The target is a GIY-YIG nuclease family protein from Pseudomonadota, possibly a single domain of it.

Target sequence: MYILKHGVKRNPERRWALPDRIFFGHGACAILAGAYLEHPPLEGFYAERILPAEDFSGNHIYVTDGVVAFDYHGYSGRDRLLEHHRKGWASRHPGWQCAIARVEFDLLDTAQLNQRKMLGPDQYLHDPVARACRFLQRVDHREAAARAFAIANGSKPAGAQSAAARLQGALR

Starting minibinder: QSSSSDESYTDEDFEFMINDLEYTASELRERGLANSPFVRELLDMAAELARVRDNPGSSPSIRNYTYEQAEALLERADDFMIEQ

Predicted starting complex, target first:
Amino acid sequence: MYILKHGVKRNPERRWALPDRIFFGHGACAILAGAYLEHPPLEGFYAERILPAEDFSGNHIYVTDGVVAFDYHGYSGRDRLLEHHRKGWASRHPGWQCAIARVEFDLLDTAQLNQRKMLGPDQYLHDPVARACRFLQRVDHREAAARAFAIANGSKPAGAQSAAARLQGALR
Amino acid sequence: QSSSSDESYTDEDFEFMINDLEYTASELRERGLANSPFVRELLDMAAELARVRDNPGSSPSIRNYTYEQAEALLERADDFMIEQ
């Protein structure tokens, strides 16, 4: 888990310079999910929110069809994503717990995001929705989701390819 | 598969790290930094994680060391990208 350096979140230029994984993992996760749902590359996906119990950090938003999920990691099994997230937070915060809720608000609406302590699209140095769209264009969604689905159901794919490896190939 | 109160790194944790390393290599290329030595290092580390994950003889100590080396490399690559 990447730990942000001092002052990065409060400096628009430094925030914008963050690598995509950190940018979409540390503040812009709602914008990535919202961009996904505006022009869904796969059908049947909807947003869920990880809501830490009172006084814990670790809010997160991802999209899922109930079996696989997508966020800044790429595609993964939904239950595997949730366990990975819990483990990362629980290792530093004993007793960390969360609830999972379906997102019922506009993920790209600044006022709704601000109510939840997230920046809206017009509060970044440049256009984060366009950045999210470029992130999404690097992904072979059908292939990566199928791989994640197979892994989630206990199958091990031949050739041991990850979603990120397929993304790498698509950018060549 | 034993349950441990120490919660060592699982195969799923390895898969997430592999994805993160490989995506970071692809982002370096997108930013015009394809010639950075980090690109090869990230891909080599992802391959090493996969070998350790798939080797039933790997001890918890080897798994933890390899994962922590990957974390350190990923952090250095992230810092390099930020400083450009």

All structures and binding outcomes here were predicted computationally, not measured.

The first variant combined p.Asp13Gln and p.Asp20Met, and predicted affinity fell sharply. In the binder's first helix, Asp13 had formed a salt bridge with target Lys87, and Asp20 with target Arg21. The variant could not be placed reliably, so the cost of removing these acids from a basic surface is only an inference.

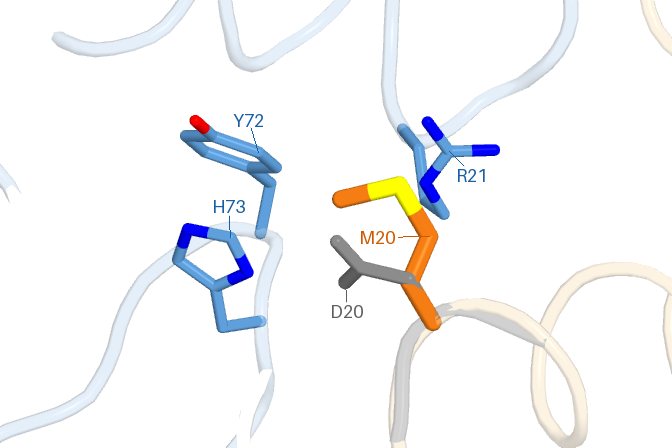
The p.Asp20Met variant is overlaid on the earlier pose by target Arg21, Tyr72 and His73, with the old side chain gray, the new orange and target residues blue. Throughout, dashed lines are the polar contacts of just the one model drawn; the description keeps to bonds found in a majority of the models.

With p.Phe16His, p.Tyr23His and p.Glu30Arg, the binder scored far below the incumbent, the best design so far. Phe16 had nestled against target His73, Ser76, Arg80, Leu81 and His84; the more polar His16 kept only the histidines. His23 lost the tyrosine's hydrogen bonds to target Asp20 and Arg138. Arg30 paired with target Asp20 but brought positive charge beside Arg138.

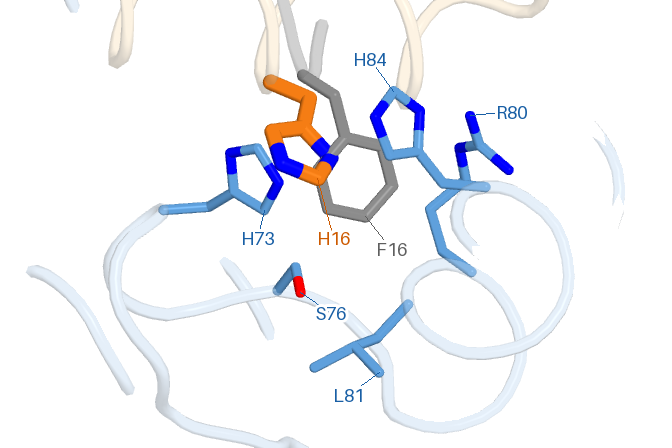
Mutation p.Phe16His is shown with target His73, Ser76, Arg80, Leu81 and His84.

Predicted affinity was essentially unchanged by p.Glu7Asp, p.Asp13Asn and p.Glu27Leu, and the starting design stayed. The binder docked differently: Asp7 and Asn13 hydrogen-bonded near the target's N-terminus, while Leu27 grazed target His73, Ser76 and Arg80. The tie therefore said little about these mutations in the original pose.

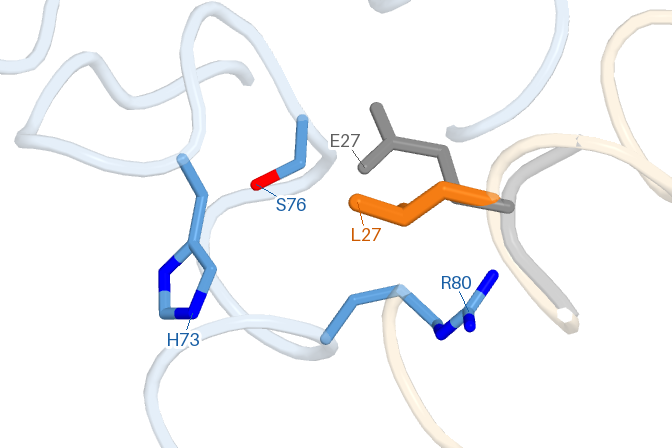
Mutation p.Glu27Leu is shown by target His73, Ser76 and Arg80, with the old binder overlaid on the new pose.

The calculation strongly disfavored p.Asp13Asn, p.Arg31Tyr and p.Asp78Trp. In the third helix, Asp78 had formed a salt bridge with target Arg21. In a different pose, Trp78 lay against target Arg21, Tyr72, His73 and Phe135, and Tyr31 against Ile151. These aromatic contacts apparently could not replace the original arrangement.

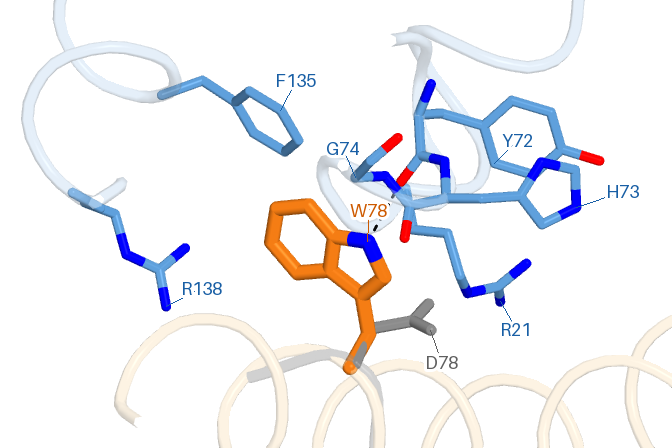
Mutation p.Asp78Trp is shown by target Arg21, Tyr72, His73 and Phe135, with the old binder overlaid on the new pose.

Pairing p.Glu27Leu with p.Asp79Glu brought a large predicted loss. Glu27 had hydrogen-bonded to the backbone of target Asp20, which a leucine side chain cannot do, and Asp79 had engaged target Tyr2 and Lys5. No dependable pose emerged, and since Leu27 had appeared in a tie, it could not be blamed alone.

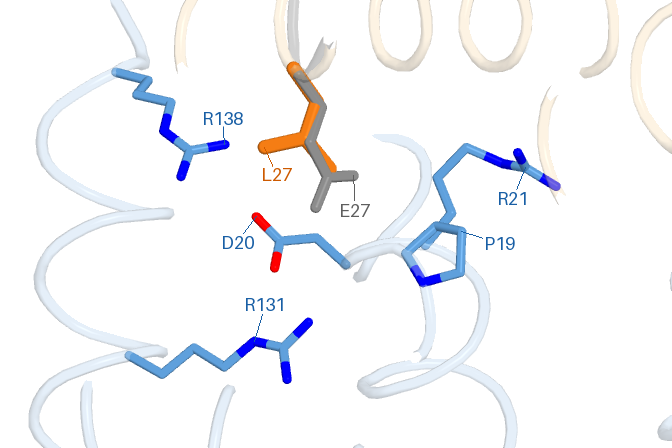
The p.Glu27Leu variant is overlaid on the earlier pose by target Pro19, Asp20 and Arg21.

A variant carrying p.Tyr9Trp and p.Ala47Asp was predicted to bind more tightly and became the incumbent. Trp9, in the N-terminal loop, rested against target Lys87, which tyrosine had only brushed. In the second helix, Ala47 had lacked a steady partner, whereas Asp47 touched target Ser162 and hydrogen-bonded to the Ala163 backbone. A carboxylate suits the exposed amides at the start of a helix, though either mutation may have supplied the gain.

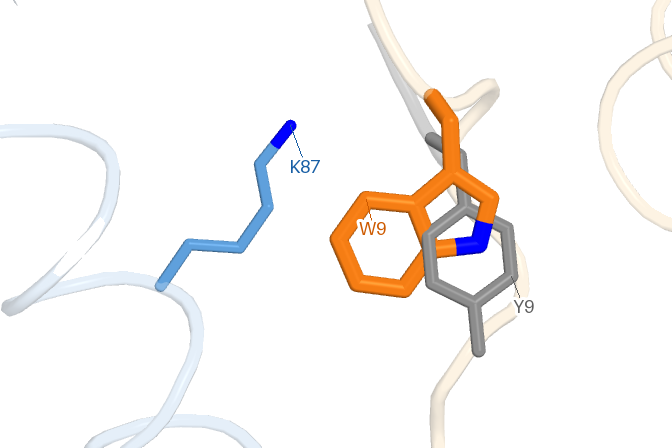
Mutation p.Tyr9Trp is shown with target Lys87.

Adding p.Ile18Leu and p.Glu22Arg made no appreciable predicted difference, and neither was kept. Glu22 had touched target Ala163 and formed a salt bridge with Arg166, while Ile18 had skimmed Arg166. Neither replacement held a steady contact, suggesting that this bridge was dispensable.

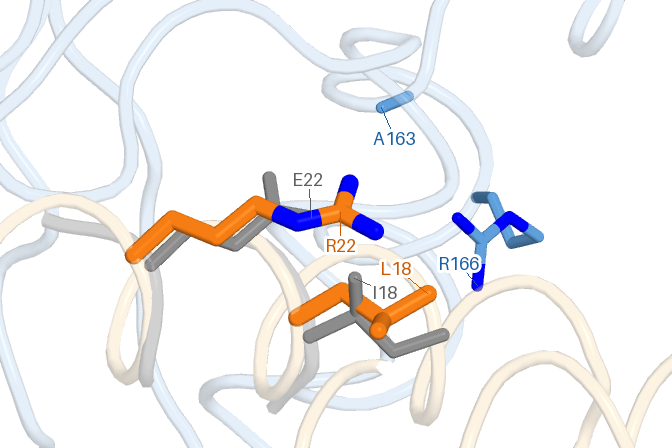
Mutations p.Glu22Arg and p.Ile18Leu are shown with target Ala163 and Arg166.

The variant with p.Gln1Asp and p.Glu12Gln scored level with the incumbent, which remained. Binder position 1 had no lasting contact in either form. Gln12 still lay against target Arg80 and exchanged the salt bridge for a hydrogen bond, so a neutral polar group seemed sufficient.

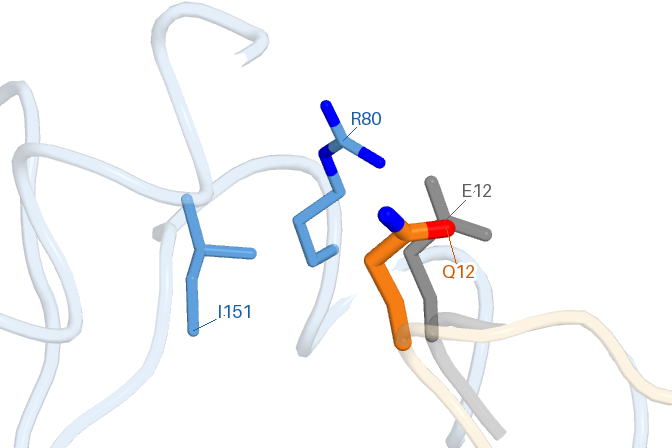
Mutation p.Glu12Gln is shown with target Arg80 and Ile151.

Predicted affinity dropped steeply with p.Ser8Ala and p.Ile82His. Ile82, near the binder's C-terminus, had covered the nonpolar target residues Leu18 and Pro19. The binder moved to another pose, leaving His82 without a partner. Ser8 had scarcely met target Lys87, making the lost hydrophobic contact the likelier cause.

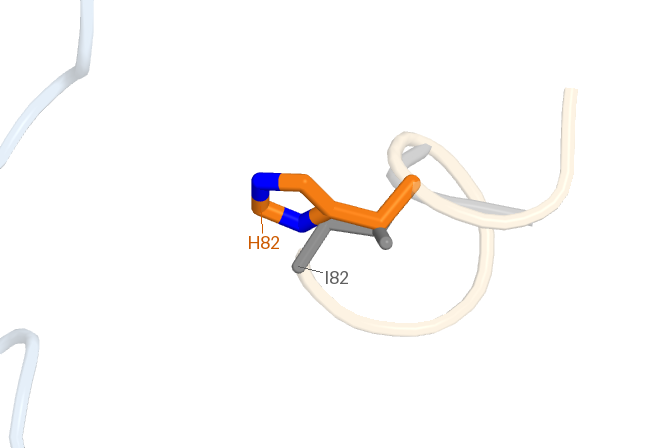
Mutation p.Ile82His is shown with the old binder overlaid on the new pose and no target residue close enough to draw.

Together, p.Glu7Arg, p.Phe16Tyr and p.Asp78Ala were predicted to bind more weakly. Arg7 reached target Ser91. Tyr16 hydrogen-bonded to target Ser76 and the Leu81 backbone but no longer packed against Arg80 or Leu81. Ala78 gave up target Ile22 and the Arg21 salt bridge. New bridges from binder Glu27 and Glu30 apparently did not compensate.

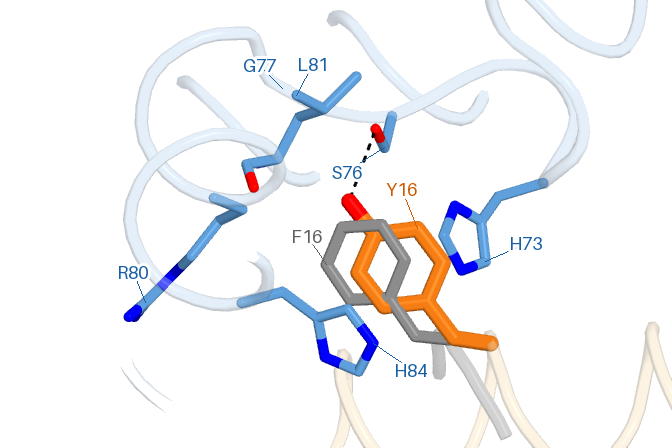
Mutation p.Phe16Tyr is shown with target His73, Ser76, Arg80, Leu81 and His84.

A large predicted loss followed p.Glu12Lys, p.Tyr23Trp and p.Asp79Leu. The binder docked differently, with Trp23 against target His73, Ser76 and His84, where Phe16 had been. Lys12 left target Arg80 for Arg92, and Leu79 lost the aspartate's bonds to Tyr2 and Lys5. Repulsion between Lys12 and Arg80 may have helped dislodge the old pose.

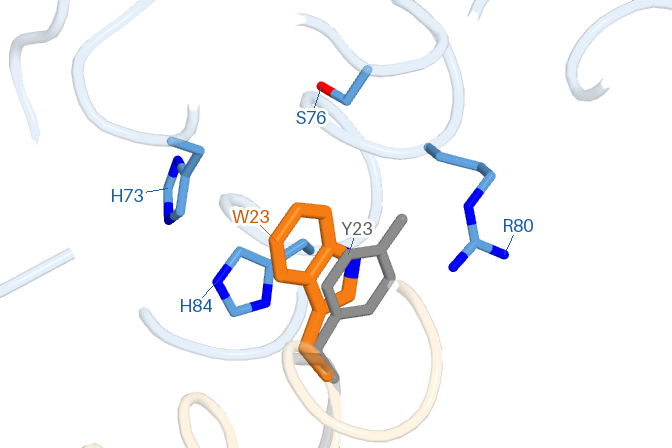
Mutation p.Tyr23Trp is shown by target His73, Ser76, Arg80 and His84, with the old binder overlaid on the new pose.

The calculation disfavored p.Phe16Leu with p.Glu27Ala. Leu16 kept most of the phenylalanine's neighbors but missed target Leu81, perhaps because it filled the site less fully. Ala27 lost the glutamate's contacts with target Pro19 and Asp20. Relieving the like-charge approach to Asp20 seemingly did not offset these losses.

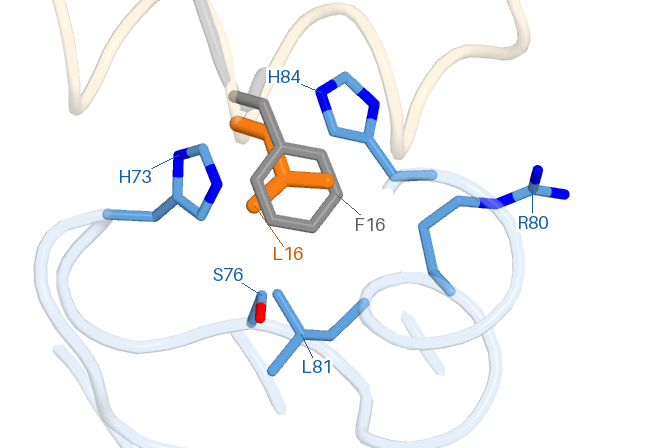
Mutation p.Phe16Leu is shown with target His73, Ser76, Arg80, Leu81 and His84.

With p.Ala46Lys and p.Asp78Ser, predicted affinity fell. The pose shifted, and Lys46 remained as marginal at the interface as alanine had been. Ser78 retained target Tyr2 and Pro19 but lost Ile22 and the Arg21 salt bridge, echoing Ala78 and suggesting that the acid mattered.

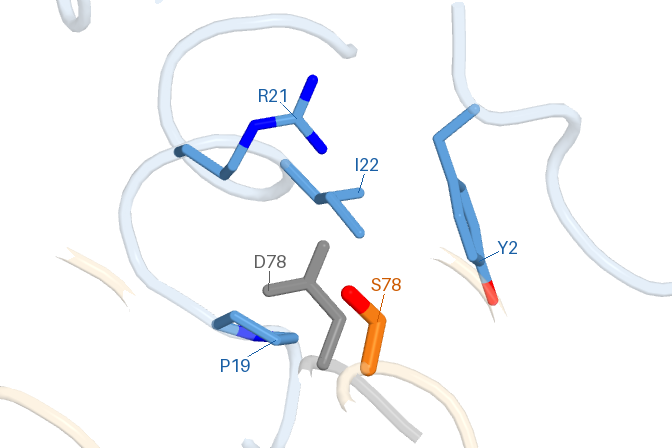
Mutation p.Asp78Ser is shown with target Tyr2, Pro19, Arg21 and Ile22.

The combination of p.Leu43Met, p.Ala46Leu and p.Glu71Ala scored far below the incumbent. Leu43 had fitted against Ala163, Ala164 and Leu167 on the target's C-terminal helix. In the new pose, neither Met43 nor Leu46 engaged the target, while Ala71 met target Ile22. The altered side chains may have spoiled a close hydrophobic fit.

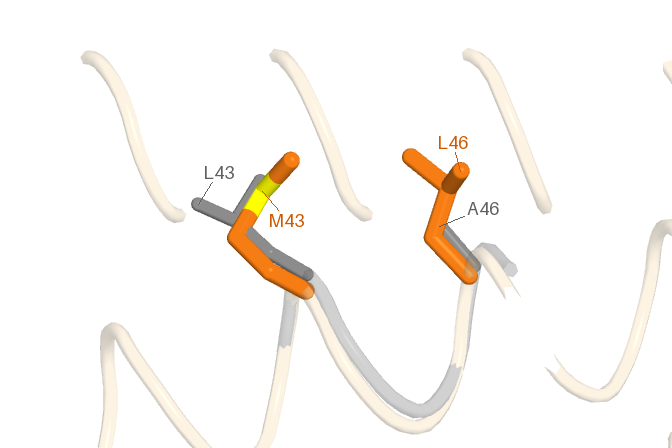
Mutations p.Leu43Met and p.Ala46Leu are shown with the old binder overlaid on the new pose and no target residue close enough to draw.

Predicted affinity rose with p.Glu15Tyr, p.Tyr23Asn and p.Thr66Ser, and all were carried forward. Tyr15 traded a salt bridge with target Arg147 for packing against Ser76 and Ile151 and a hydrogen bond to the Tyr75 backbone. Asn23 surrendered the tyrosine's broad contacts but hydrogen-bonded to the target His73 backbone, and binder Glu30 paired with Arg138. Ser66 had no steady contact. The new backbone bonds may have helped, but no mutation was tested alone.

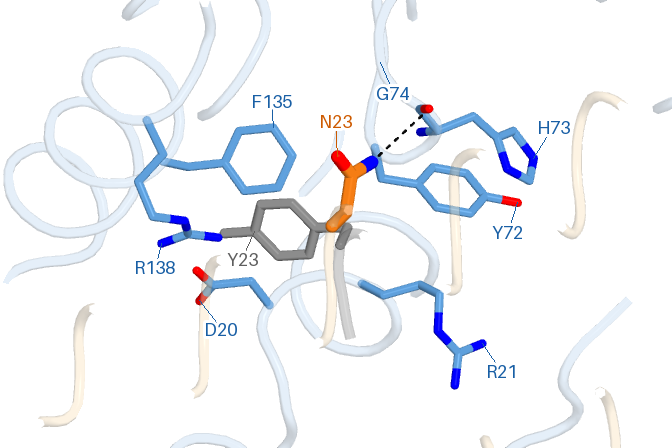
Mutation p.Tyr23Asn is shown with target Asp20, Arg21, His73, Phe135 and Arg138.

Next, p.Tyr15Arg and p.Glu22Asp produced a predicted loss. Arg15 preserved the contacts with target Tyr75 and Ile151 but lost Ser76, and its charge may have sat poorly near Arg147. Asp22 kept the bridge to target Arg166 but not the Ala163 contact. Binder Leu43 and Asp47 also lost some of their hold on that region.

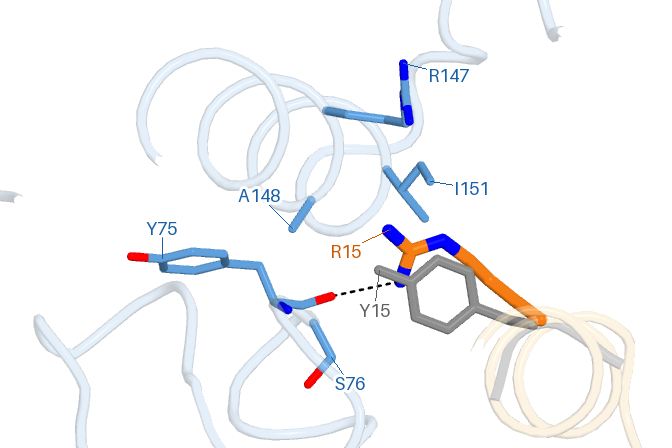
Mutation p.Tyr15Arg is shown with target Tyr75, Ser76, Arg147 and Ile151.

The calculation could not separate p.Ser4Asp, p.Glu7Met and p.Asp78Glu from the incumbent, which was retained. Binder loop positions 4 and 7 had no steady contacts before or after. Glu78 reproduced the packing against target Pro19 and Ile22 and the Arg21 salt bridge, suggesting that charge mattered more than length.

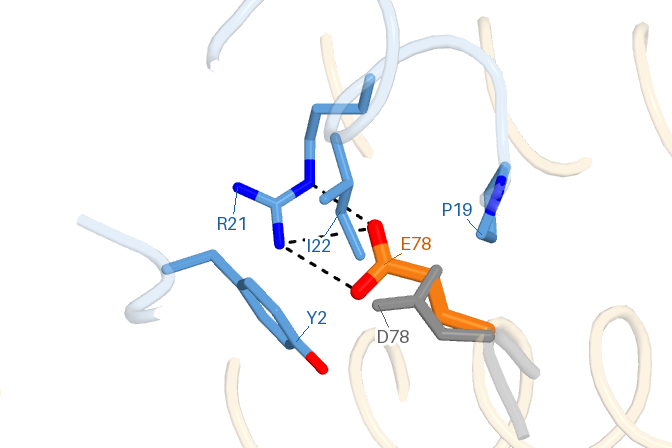
Mutation p.Asp78Glu is shown with target Tyr2, Pro19, Arg21 and Ile22.

The variant with p.Arg53Thr and p.Asp78Val was predicted to bind much more weakly. Arg53 had only grazed target Lys156, and Thr53 made no lasting contact. Val78 touched target Tyr2 and Pro19 but could not pair with Arg21. The pose shifted, and binder Tyr15 and Asn19 lost their hydrogen bonds to the target backbone, possibly because that anchor was gone.

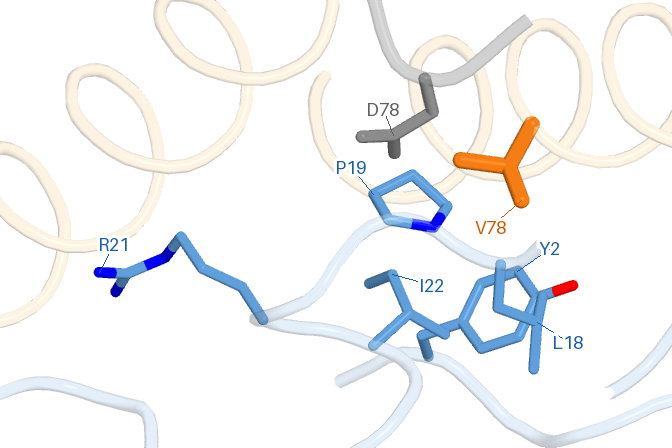
Mutation p.Asp78Val is shown with target Tyr2, Leu18, Pro19, Arg21 and Ile22.

The best design overall carried p.Tyr9Trp, p.Glu15Tyr, p.Tyr23Asn, p.Ala47Asp and p.Thr66Ser. It scored above the start and had a confidently predicted interface, although Trp9 no longer made steady contact.

Final sequence: QSSSSDESWTDEDFYFMINDLENTASELRERGLANSPFVRELLDMADELARVRDNPGSSPSIRNYSYEQAEALLERADDFMIEQ

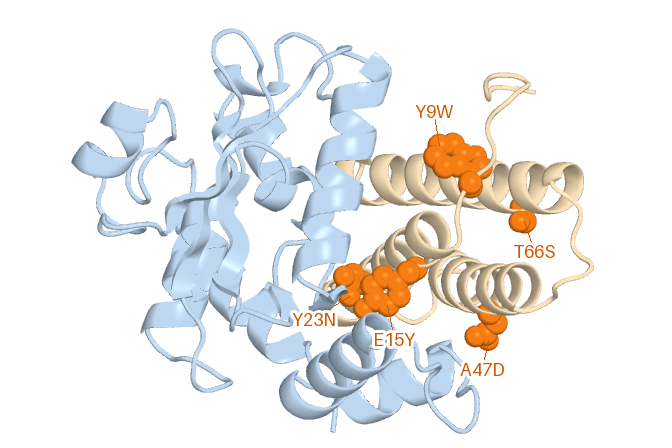
The final complex is shown with the target pale blue, the binder pale orange and side chains that differ from the start as orange spheres.

The predictions favored a binder that combined fitted hydrophobic side chains with acids facing the target's basic residues, though mutations always came in groups and individual roles remain inferred. On the first helix, the favored arrangement placed Phe16 against target His73, Ser76, Arg80, Leu81 and His84, and Tyr15 against Ser76 and Ile151. Binder Asn19 and Asn23 hydrogen-bonded to the target His73 backbone. Binder Asp13, Asp20, Glu27 and Glu30 met target Lys87, Arg21, the Asp20 backbone and Arg138, respectively. Position 12 accepted glutamate or glutamine, and position 22 tolerated charge reversal.

On the second helix, the calculation favored Leu43 against target Ala163, Ala164 and Leu167, with Asp47 at the Ala163 backbone. On the third, it favored aspartate or glutamate at 78 for target Arg21, and nonpolar Met81 and Ile82 over target Pro19. Combinations to avoid, on these predictions, were those that removed the acid at 78, replaced Phe16, Leu43 or Ile82, or put positive charge at 12, 15 or 30 beside the target's arginines.